The target is a DUF4183 domain-containing protein from Lysinibacillus, possibly represented here by a single domain, and the binder is an antibody Fv.

Target sequence: MSIINHQSNLSKPFLSIPELNKNEQTLFKIPKKATIFEYYSVSDGYKKIFTNNDSLSGYGEQKIQDTENVSLYNLFINGVLQPSATYKIEDEKLILTTDDVPIKGSPIILQMILI

Starting heavy and light chains: VH: EVQLQESGPSLVKPSQTLSLTCSVTGDPIAIYRISWIRKFPGNKLEYMGYILDNGSTNYHPSLKSRISITRDTSKNQYYLQLNSVTTEDTATYYCASNSLFVWGAGTTVTVSS VL: DIVLTQSPATLSVTPGDSVSLSCRASQSVDNFLHWYQQKSHESPRLLIKYASSLQSGIPSRFSGSGSGTDFTLSINSVETEDFGMYFCQQNRDDPWTFGGGTKLEIK

Predicted starting complex, target first:
């Protein structure tokens, strides 16, 4: 018989998770202002390891940053976002882990997003 | 940081084999190509050839019959052999990594009787 | 082979002058054109990669421009340490090739 009381009270929501509400606030973090750094390079048709010496100057931040400093990586090869399983970042190097090599002349863009 | 250093004899007699070593120090894991380049008297540069990290080689056509580039990955060393040298092979020899963005200091070889 | 023709062969200038060095390719190399400086008794030093990207540690008075077949290295206000040889190099196609060089010398 509790359903009628719910409706007569202008359908006030039944909130049953006070502990979860506090945990939900913690779990659903309010987004912070993101800072984006971009490393730019170009494929020579063979290399699979890109270092800071391979960077193109004049495009913002050119340093590859290691995982402890970066919340999220996005890698674009010739404008196409790469699955995270196809590369890794170690010792300030971008390492492509697939057998394929980017076509010579393809732009390589590594976005590093810090939150 | 990658560093390259050439070593070998400074004098070689005509008809002998010139043998040079490129030693790599610093961070060699990012190296996928080692190239050999030489500078003649008169300041002309010639790209001689390369060896890739998979062992494949590519040689300038004019040198193909007498050049050999090899490596020893356990020592981080790369080797140039040039057979049957003449006085025209007198030059400063360089190794360079990847896209030629890092060069060794060079070693001058004179071919003379 | 892609032939790179550098001009002039020799350029005599006074410190403080601004100069431009030319490199022309026999066929398009897109932006796969790099500039090196070589002083006496030194190895080549990368100045500009991919036609216009200034290498780290190179003074901003150096700049590069062009694409395809026509490329220019510019030095704004030449300093005494800038005298020496300048080479362009292409790595678009095998075999990789160098230009014949431009000698920058004091007038």
């Amino acid at each position: 018989m509790s359903i009628i009381n719910h409706q007569s009270n202008l359908s006030k929501p039944f909130l049953s998770i006070p502990e979860l509400n506090k945990n939900e606030q913690t779990l659903f973090k309010i987004p912070k202002k993101a800072t984006i750094f971009e490393y730019y390079s170009v494929s020579d048709g063979y290399k699979k390891i890109f270092t800071n010496n391979d960077s193109l100057s004049g495009y913002g931040e050119q340093k590859i940053q290691d995982t402890e400093n970066v919340s999220l990586y996005n890698l674009f090869i010739n404008g196409v976002l790469q699955p995270s399983a196809t590369y890794k970042i170690e010792d300030e190097k971008l390492i492509l882990t697939t057998d394929d090599v980017p076509i010579k002349g393809s732009p390589i863009i590594l976005q590093m997003i810090l939150i | 940081e990658v560093q390259l250093q050439e070593s070998g004899p400074s004098l070689v007699k005509p008809s002998q084999t010139l043998s040079l070593t490129c030693s790599v120090t610093g961070d060699p894991i990012a190296i996928y190509r080692i190239s050999w380049i030489r500078k003649f008297p008169g300041n002309k540069l010639e790209y001689m050839g390369y060896i890739l990290d998979n062992g494949s080689t590519n040689y300038h056509p004019s040198l193909k019959s007498r050049i050999s580039i090899t490596r020893d990955t356990s020592k981080n060393q790369y080797y140039l052999q040039l057979n049957s040298v003449t006085t025209e092979d007198t030059a400063t020899y360089y190794c360079a990594s990847n896209s030629l963005f890092v060069w060794g200091a060079g070693t001058t070889v004179t071919v003379s009787s | 082979d892609i032939v790179l023709t550098q001009s002039p062969a020799t350029l005599s200038v006074t410190p403080g002058d601004s100069v431009s060095l030319s490199c022309r390719a026999s066929q398009s190399v897109d932006n796969f054109l790099h500039w090196y400086q070589q002083k006496s008794h030194e190895s080549p030093r990368l100045l500009i990669k991919y036609a216009s990207s200034l290498q780290s540690g190179i003074p901003s008075r150096f700049s590069g421009s062009g694409s395809g077949t026509d490329f220019t290295l510019s030095i704004n206000s030449v300093e005494t340490e800038d005298f020496g040889m300048y080479f362009c190099q292409q790595n678009r196609d095998d075999p990789w090739t160098f230009g014949g060089g431009t000698k920058l010398e004091i007038k």

The site centers on the target's stretch from Val42 to Tyr59, which is largely loop with a short helical segment, and also takes in Lys93, Lys104 and Gly105. Binder residues are labeled heavy or light and numbered sequentially along each chain, not by an antibody scheme. Nothing here has been measured: structures and effects on binding alike are a model's predictions.

## Trial 1

Heavy Phe101His with light Arg92Glu sharply reduces predicted binding relative to the starting design. Phe101 only grazes target Asn53, while Arg92 hydrogen-bonds through its backbone to target Lys104. The variant has no reliable pose, and neither old contact explains so large a loss.

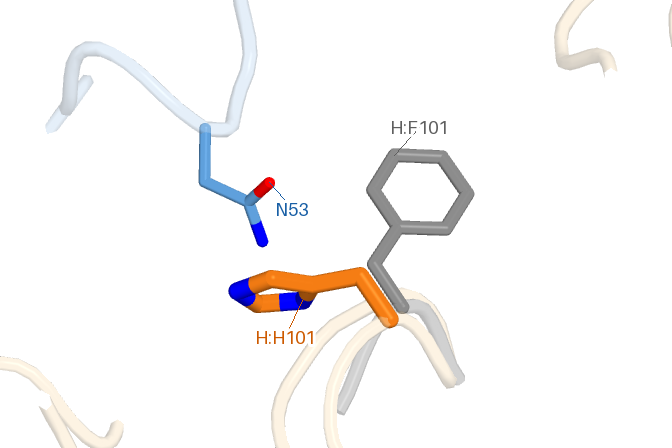
Heavy Phe101His near target Asn53, overlaid on the earlier pose, with the old side chain gray, the new one orange and target residues blue. Only one of the repeated predictions is pictured each time, with dashes for its possible hydrogen bonds; some don't hold up in repeat predictions, and the text doesn't count them.

## Trial 2

Heavy Asp53Val with light Tyr50Trp is computed to be strongly unfavorable. Valine cannot repeat the aspartate's hydrogen bond to target Tyr46, and tryptophan may be too large where Tyr50 meets target Val42 and Leu56. The complex cannot be placed with confidence, and either mutation could be responsible.

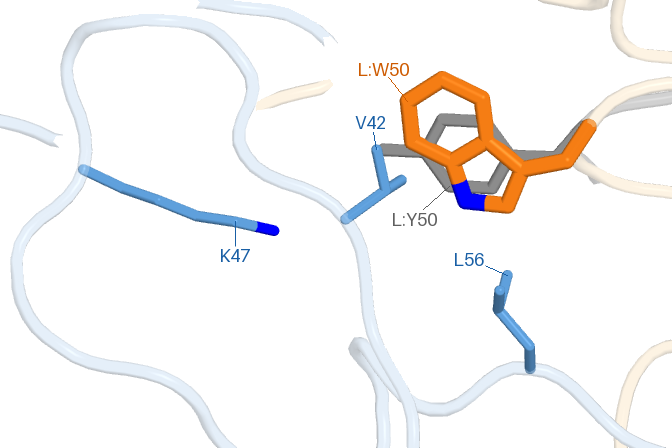
Light Tyr50Trp with target Val42, Lys47 and Leu56, overlaid on the earlier pose.

## Trial 3

Heavy Tyr32Asp alone greatly reduces predicted binding. This CDR-H1 tyrosine hydrogen-bonds to target Asp44 and lies against Asp44, Tyr46 and Lys47. No dependable pose remains, probably because aspartate gives up the ring's broad surface and brings a negative charge toward Asp44.

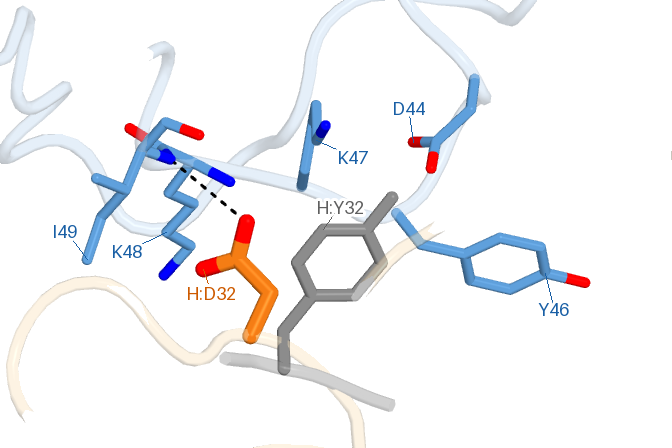
Heavy Tyr32Asp with target Asp44, Tyr46 and Lys47.

## Trial 4

With heavy Tyr32Glu and light Ser53Ala, predicted binding is again much reduced, and the pose is uncertain. Glutamate reaches farther than aspartate but is still acidic and ringless. Alanine removes the hydroxyl of a serine that hydrogen-bonds to target Ser57, although its separate cost is unknown.

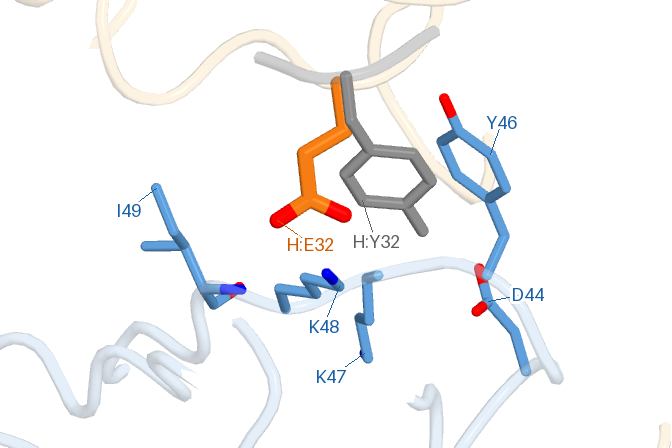
Heavy Tyr32Glu with target Asp44, Tyr46 and Lys47, overlaid on the earlier pose.

## Trial 5

Heavy Ser99Asp improves predicted binding and is carried into the running best. The CDR-H3 serine hardly reaches target Asp44, whereas the aspartate forms a salt bridge with target Lys47. That pairing apparently outweighs the nearby like charges of target Asp44 and Asp54.

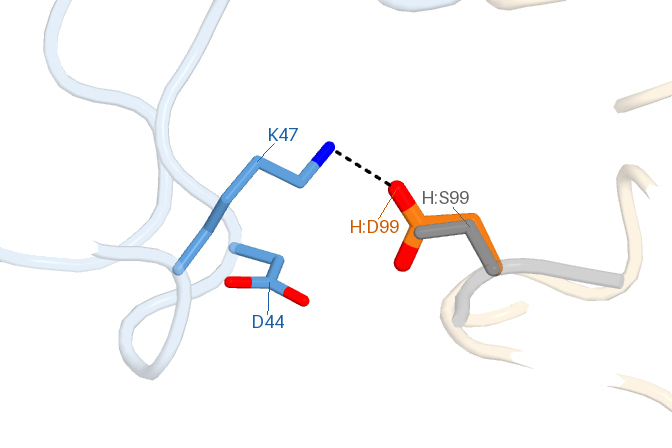
Heavy Ser99Asp with target Asp44 and Lys47.

## Trial 6

Light Ser53Thr is computed to be highly unfavorable. Threonine keeps the serine's contact with target Leu56 but loses its hydrogen bonds to the side chain and backbone of target Ser57. The backbone bond from light Leu54 to Ser57 also disappears. The added methyl group may keep CDR-L2 from seating closely against this loop.

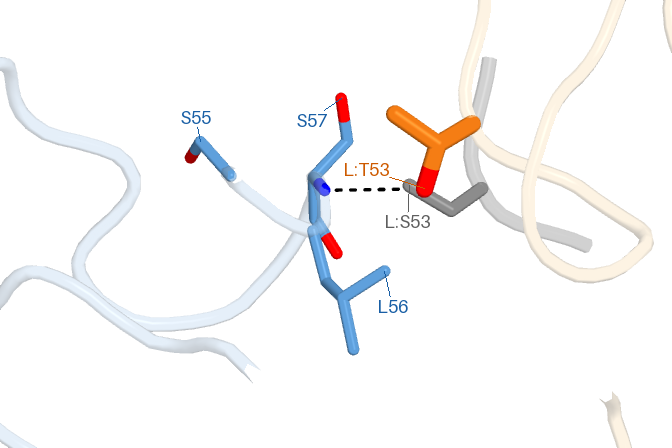
Light Ser53Thr with target Ser55, Leu56 and Ser57.

## Trial 7

Combining heavy Tyr32Glu with light Phe32Asn greatly reduces predicted binding. Two rings give way to polar groups: the tyrosine beside target Asp44, Tyr46 and Lys47, and the phenylalanine against target Lys104. No convincing pose emerges, and losing the tyrosine may be explanation enough.

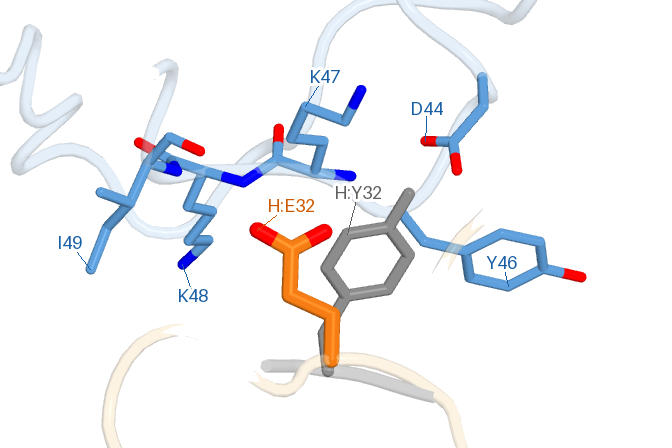
Heavy Tyr32Glu beside target Asp44, Tyr46 and Lys47, overlaid on the earlier pose.

## Trial 8

Heavy Asp99Gln with light Tyr50Leu leaves predicted binding far below that of the running best. Neutral glutamine cannot keep the salt bridge to target Lys47, and leucine replaces a flat ring against target Val42 and Leu56 with a branched chain. The pose is unresolved, and the two effects cannot be separated.

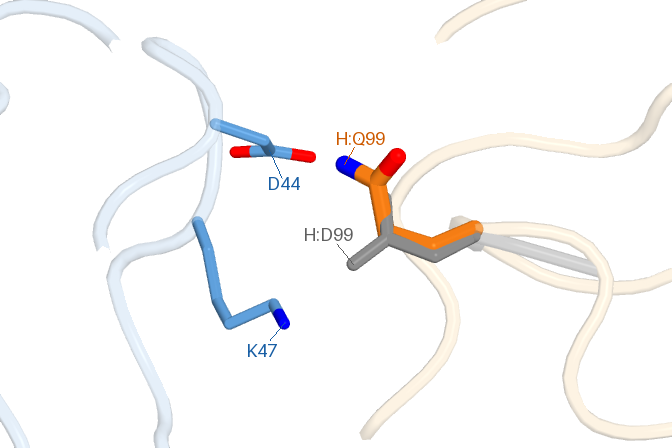
Heavy Asp99Gln with target Asp44 and Lys47, overlaid on the earlier pose.

## Trial 9

Light Phe32Trp with light Ser52Phe is computed to be favorable, and both join the running best. Tryptophan keeps the contact with target Lys104 and extends to Val42 and Asp44. Phe52 meets target Tyr59, where serine had no lasting partner. Both plausibly bury more surface, though their shares of the gain are unknown.

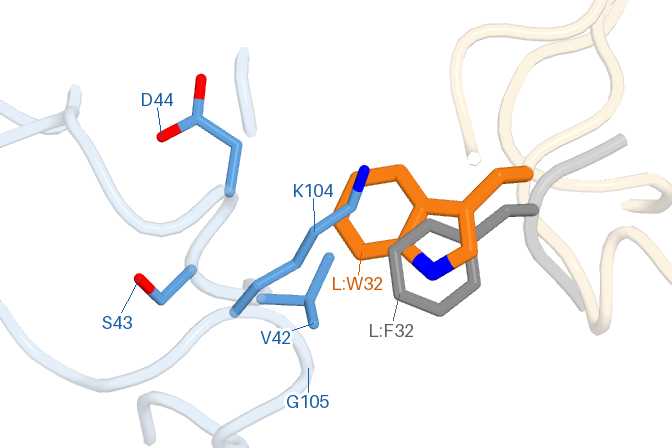
Light Phe32Trp with target Val42, Asp44 and Lys104.

## Trial 10

Light Lys49Phe with light Leu54Ile sharply reduces predicted binding, leaving no trustworthy pose. Phenylalanine cannot make the framework lysine's hydrogen bonds to the backbone of target Asn53 and Ser55. Leu54 binds target Ser57 through its own backbone, which isoleucine could in principle preserve.

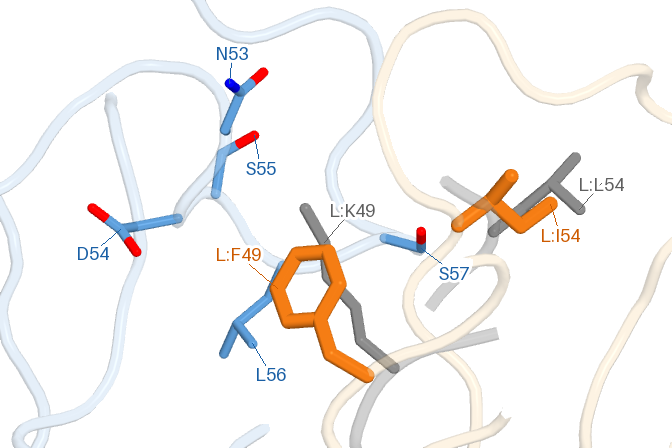
Light Lys49Phe and Leu54Ile with target Asn53, Ser55 and Ser57.

## Trial 11

Heavy Ala30Thr with light Lys49Phe is computed to be strongly unfavorable. Phe49 trades the lysine's hydrogen bonds for contact with target Asp54. Heavy residue 30 shifts from target Ile49 to Lys93, which heavy Ile29 no longer touches, and light Trp32 exchanges target Val42 for Gly105. These scattered changes suggest that the binder sits differently.

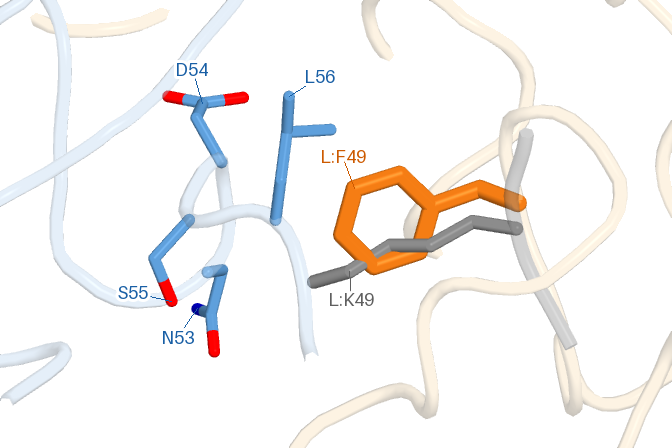
Light Lys49Phe with target Asn53, Asp54 and Ser55.

## Trial 12

Predicted binding is reduced by heavy Ala30Ser with heavy Phe101Tyr, though less severely. Tyr101 gains contact with target Asn53 and Asp54, but Ser30 only brushes the Ile49 that alanine rested against. Heavy Ile29 loses target Lys93, light Trp32 loses Val42, and light Gln55 loses its hydrogen bond to Asn53. The local gain seems not to repay these losses.

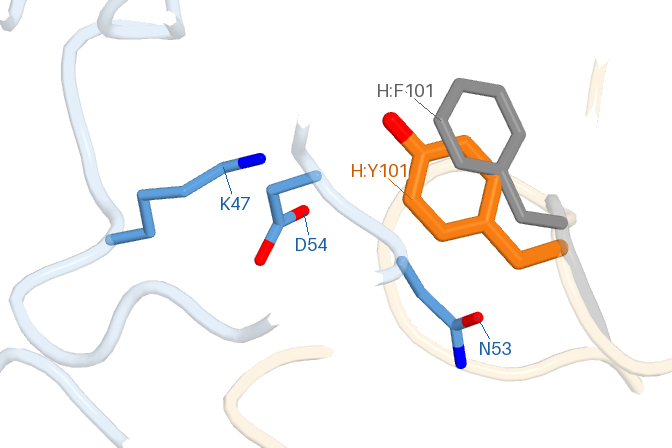
Heavy Phe101Tyr with target Lys47, Asn53 and Asp54.

## Trial 13

Light Lys49Phe with light Arg92Gln improves predicted binding, and the running best takes both. Phe49 again contacts target Asp54 in place of the lysine's hydrogen bonds. Gln92 keeps the backbone bond to target Lys104 while removing a positive charge, which may suit a lysine neighbor.

Packing spreads: heavy Asp99 meets target Asp44, heavy Phe101 meets Asn53, and light Trp32 reaches Ser43. Asp99 leaves both its Lys47 salt bridge and the like charge of Asp54, and light Ser53 retains only its bond to the backbone of Ser57. The effect of Phe49 seems to depend on the accompanying mutation, so neither change earns sole credit.

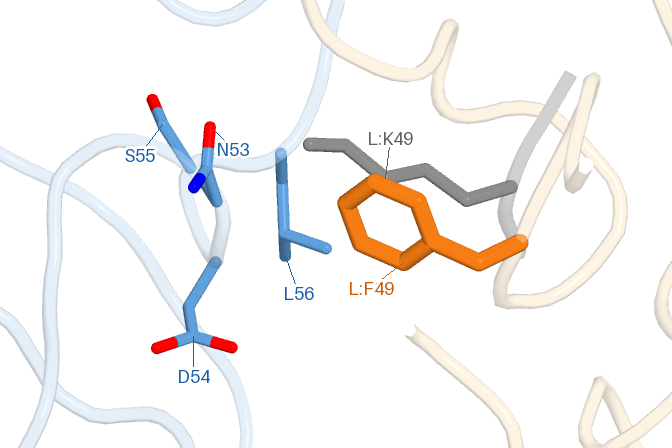
Light Lys49Phe beside target Asn53, Asp54 and Ser55.

## Trial 14

Light Phe49Val with light Asn91Asp is computed to be unfavorable. The shorter valine loses target Asp54, while Asp91 keeps the asparagine's backbone bond to target Lys104. Heavy Asp99 moves from target Asp44 back toward Lys47 and Asp54, and heavy Arg33 loses its contact with Tyr46. The salt bridge to Lys47 returns but apparently does not offset the lost packing.

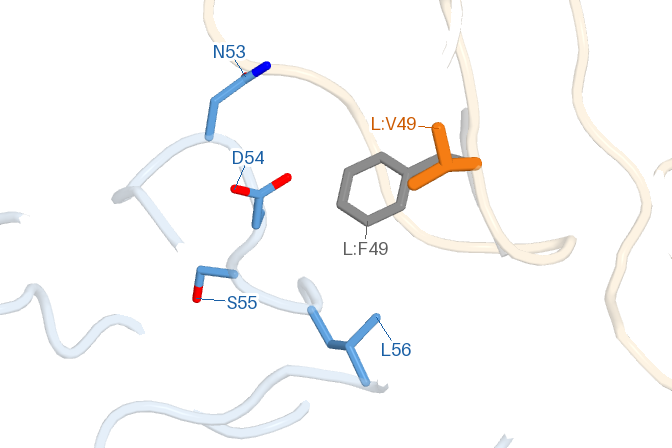
Light Phe49Val with target Asn53, Asp54 and Ser55.

## Trial 15

Heavy Tyr32Ala with heavy Asp99Leu greatly reduces predicted binding, and no pose is well defined. Both original residues contact target Asp44. Alanine removes the tyrosine's ring and hydroxyl without adding charge, which suggests that the earlier acidic replacements suffered from more than repulsion, although Leu99 clouds the comparison.

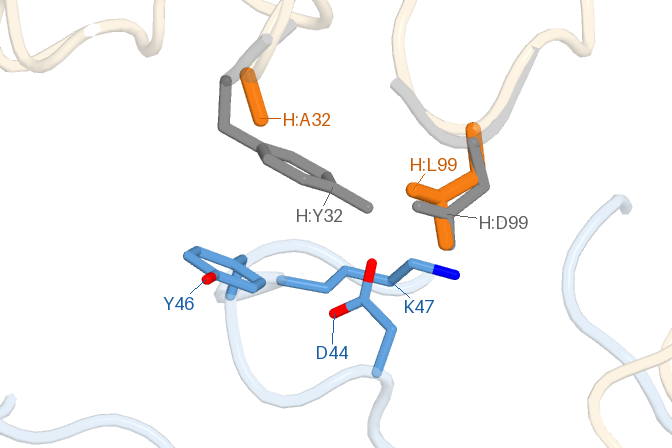
Heavy Asp99Leu and Tyr32Ala with target Asp44, Tyr46 and Lys47, overlaid on the earlier pose.

## Trial 16

Heavy Asp99Tyr with light Tyr50Phe is computed to be highly unfavorable. Tyrosine removes a like charge beside target Asp44 but may crowd it. Phenylalanine keeps the ring that lay against target Val42 and Leu56, dropping only the hydroxyl. Without a credible pose, the cause stays open.

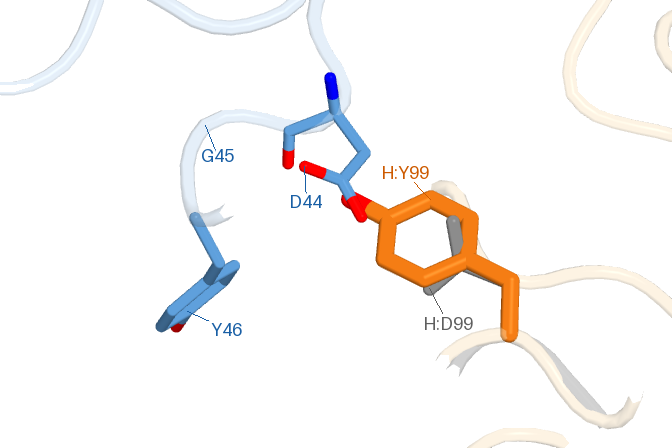
Heavy Asp99Tyr with target Asp44, Gly45 and Tyr46, overlaid on the earlier pose.

## Trial 17

Light Leu54Ile alone leaves predicted binding essentially unchanged, and the running best keeps leucine. Both residues make the same backbone hydrogen bond to target Ser57, so side-chain branching seems to matter little here. The loss in trial 10 is therefore hard to assign to isoleucine alone.

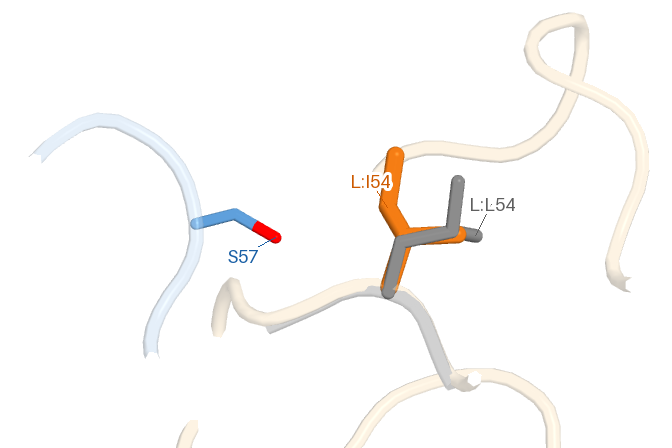
Light Leu54Ile with target Ser57.

## Trial 18

Light Ser53Ile sharply reduces predicted binding. The serine nestles against target Leu56 and hydrogen-bonds to the backbone of Ser57, while the variant cannot be positioned reliably. Isoleucine lacks a hydroxyl and, like threonine, branches close to the backbone, suggesting that there is little spare room.

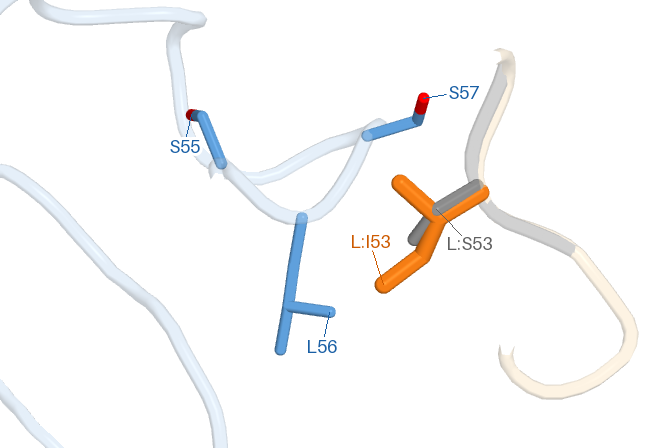
Light Ser53Ile with target Ser55, Leu56 and Ser57, overlaid on the earlier pose.

## The resulting design

The best design is that of trial 13, carrying heavy Ser99Asp and light Phe32Trp, Lys49Phe, Ser52Phe and Arg92Gln. Its predicted binding is greatly improved over the start, and its interface is modeled with confidence.

Final heavy and light chains: VH: EVQLQESGPSLVKPSQTLSLTCSVTGDPIAIYRISWIRKFPGNKLEYMGYILDNGSTNYHPSLKSRISITRDTSKNQYYLQLNSVTTEDTATYYCASNDLFVWGAGTTVTVSS VL: DIVLTQSPATLSVTPGDSVSLSCRASQSVDNWLHWYQQKSHESPRLLIFYAFSLQSGIPSRFSGSGSGTDFTLSINSVETEDFGMYFCQQNQDDPWTFGGGTKLEIK

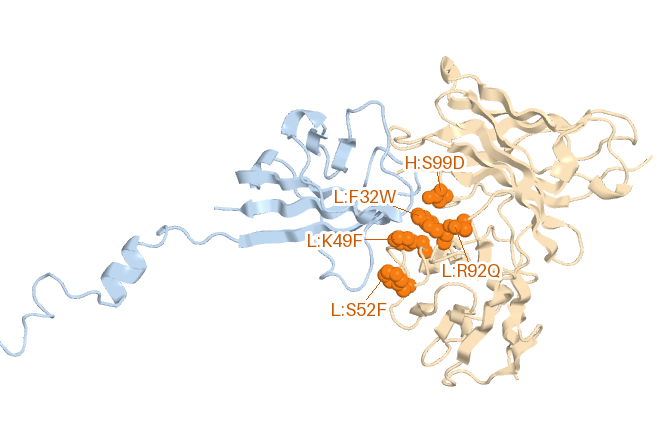
The whole final complex, with the target pale blue, the binder pale orange and side chains that differ from the start as orange spheres.

## What the target wants

The predictions favor broad aromatic contact around a few closely fitted small residues. The clearest preferences are for heavy Tyr32, against target Asp44, Tyr46 and Lys47, and light Ser53, against Leu56 and Ser57. They argue against acids at the former and branched side chains at the latter. Heavy position 99 favors aspartate over serine, and larger residues there appear only in unfavorable pairs.

On evidence from paired mutations, the favored light chain has Trp32 spanning target Val42 to Asp44 and Lys104, Tyr50 against Val42 and Leu56, and Phe52 against Tyr59. Light Phe49, beside target Asp54, is favored only in company with Gln92. Heavy Ala30, against target Ile49, and heavy Phe101, against Asn53, are best retained on similarly indirect grounds.

Light positions 54, 91 and 92 contribute backbone hydrogen bonds to target Ser57 and Lys104, and these survive some side-chain changes. Overall, the predictions favor preserving those bonds and extending packing, and they caution against giving up packing for a single salt bridge.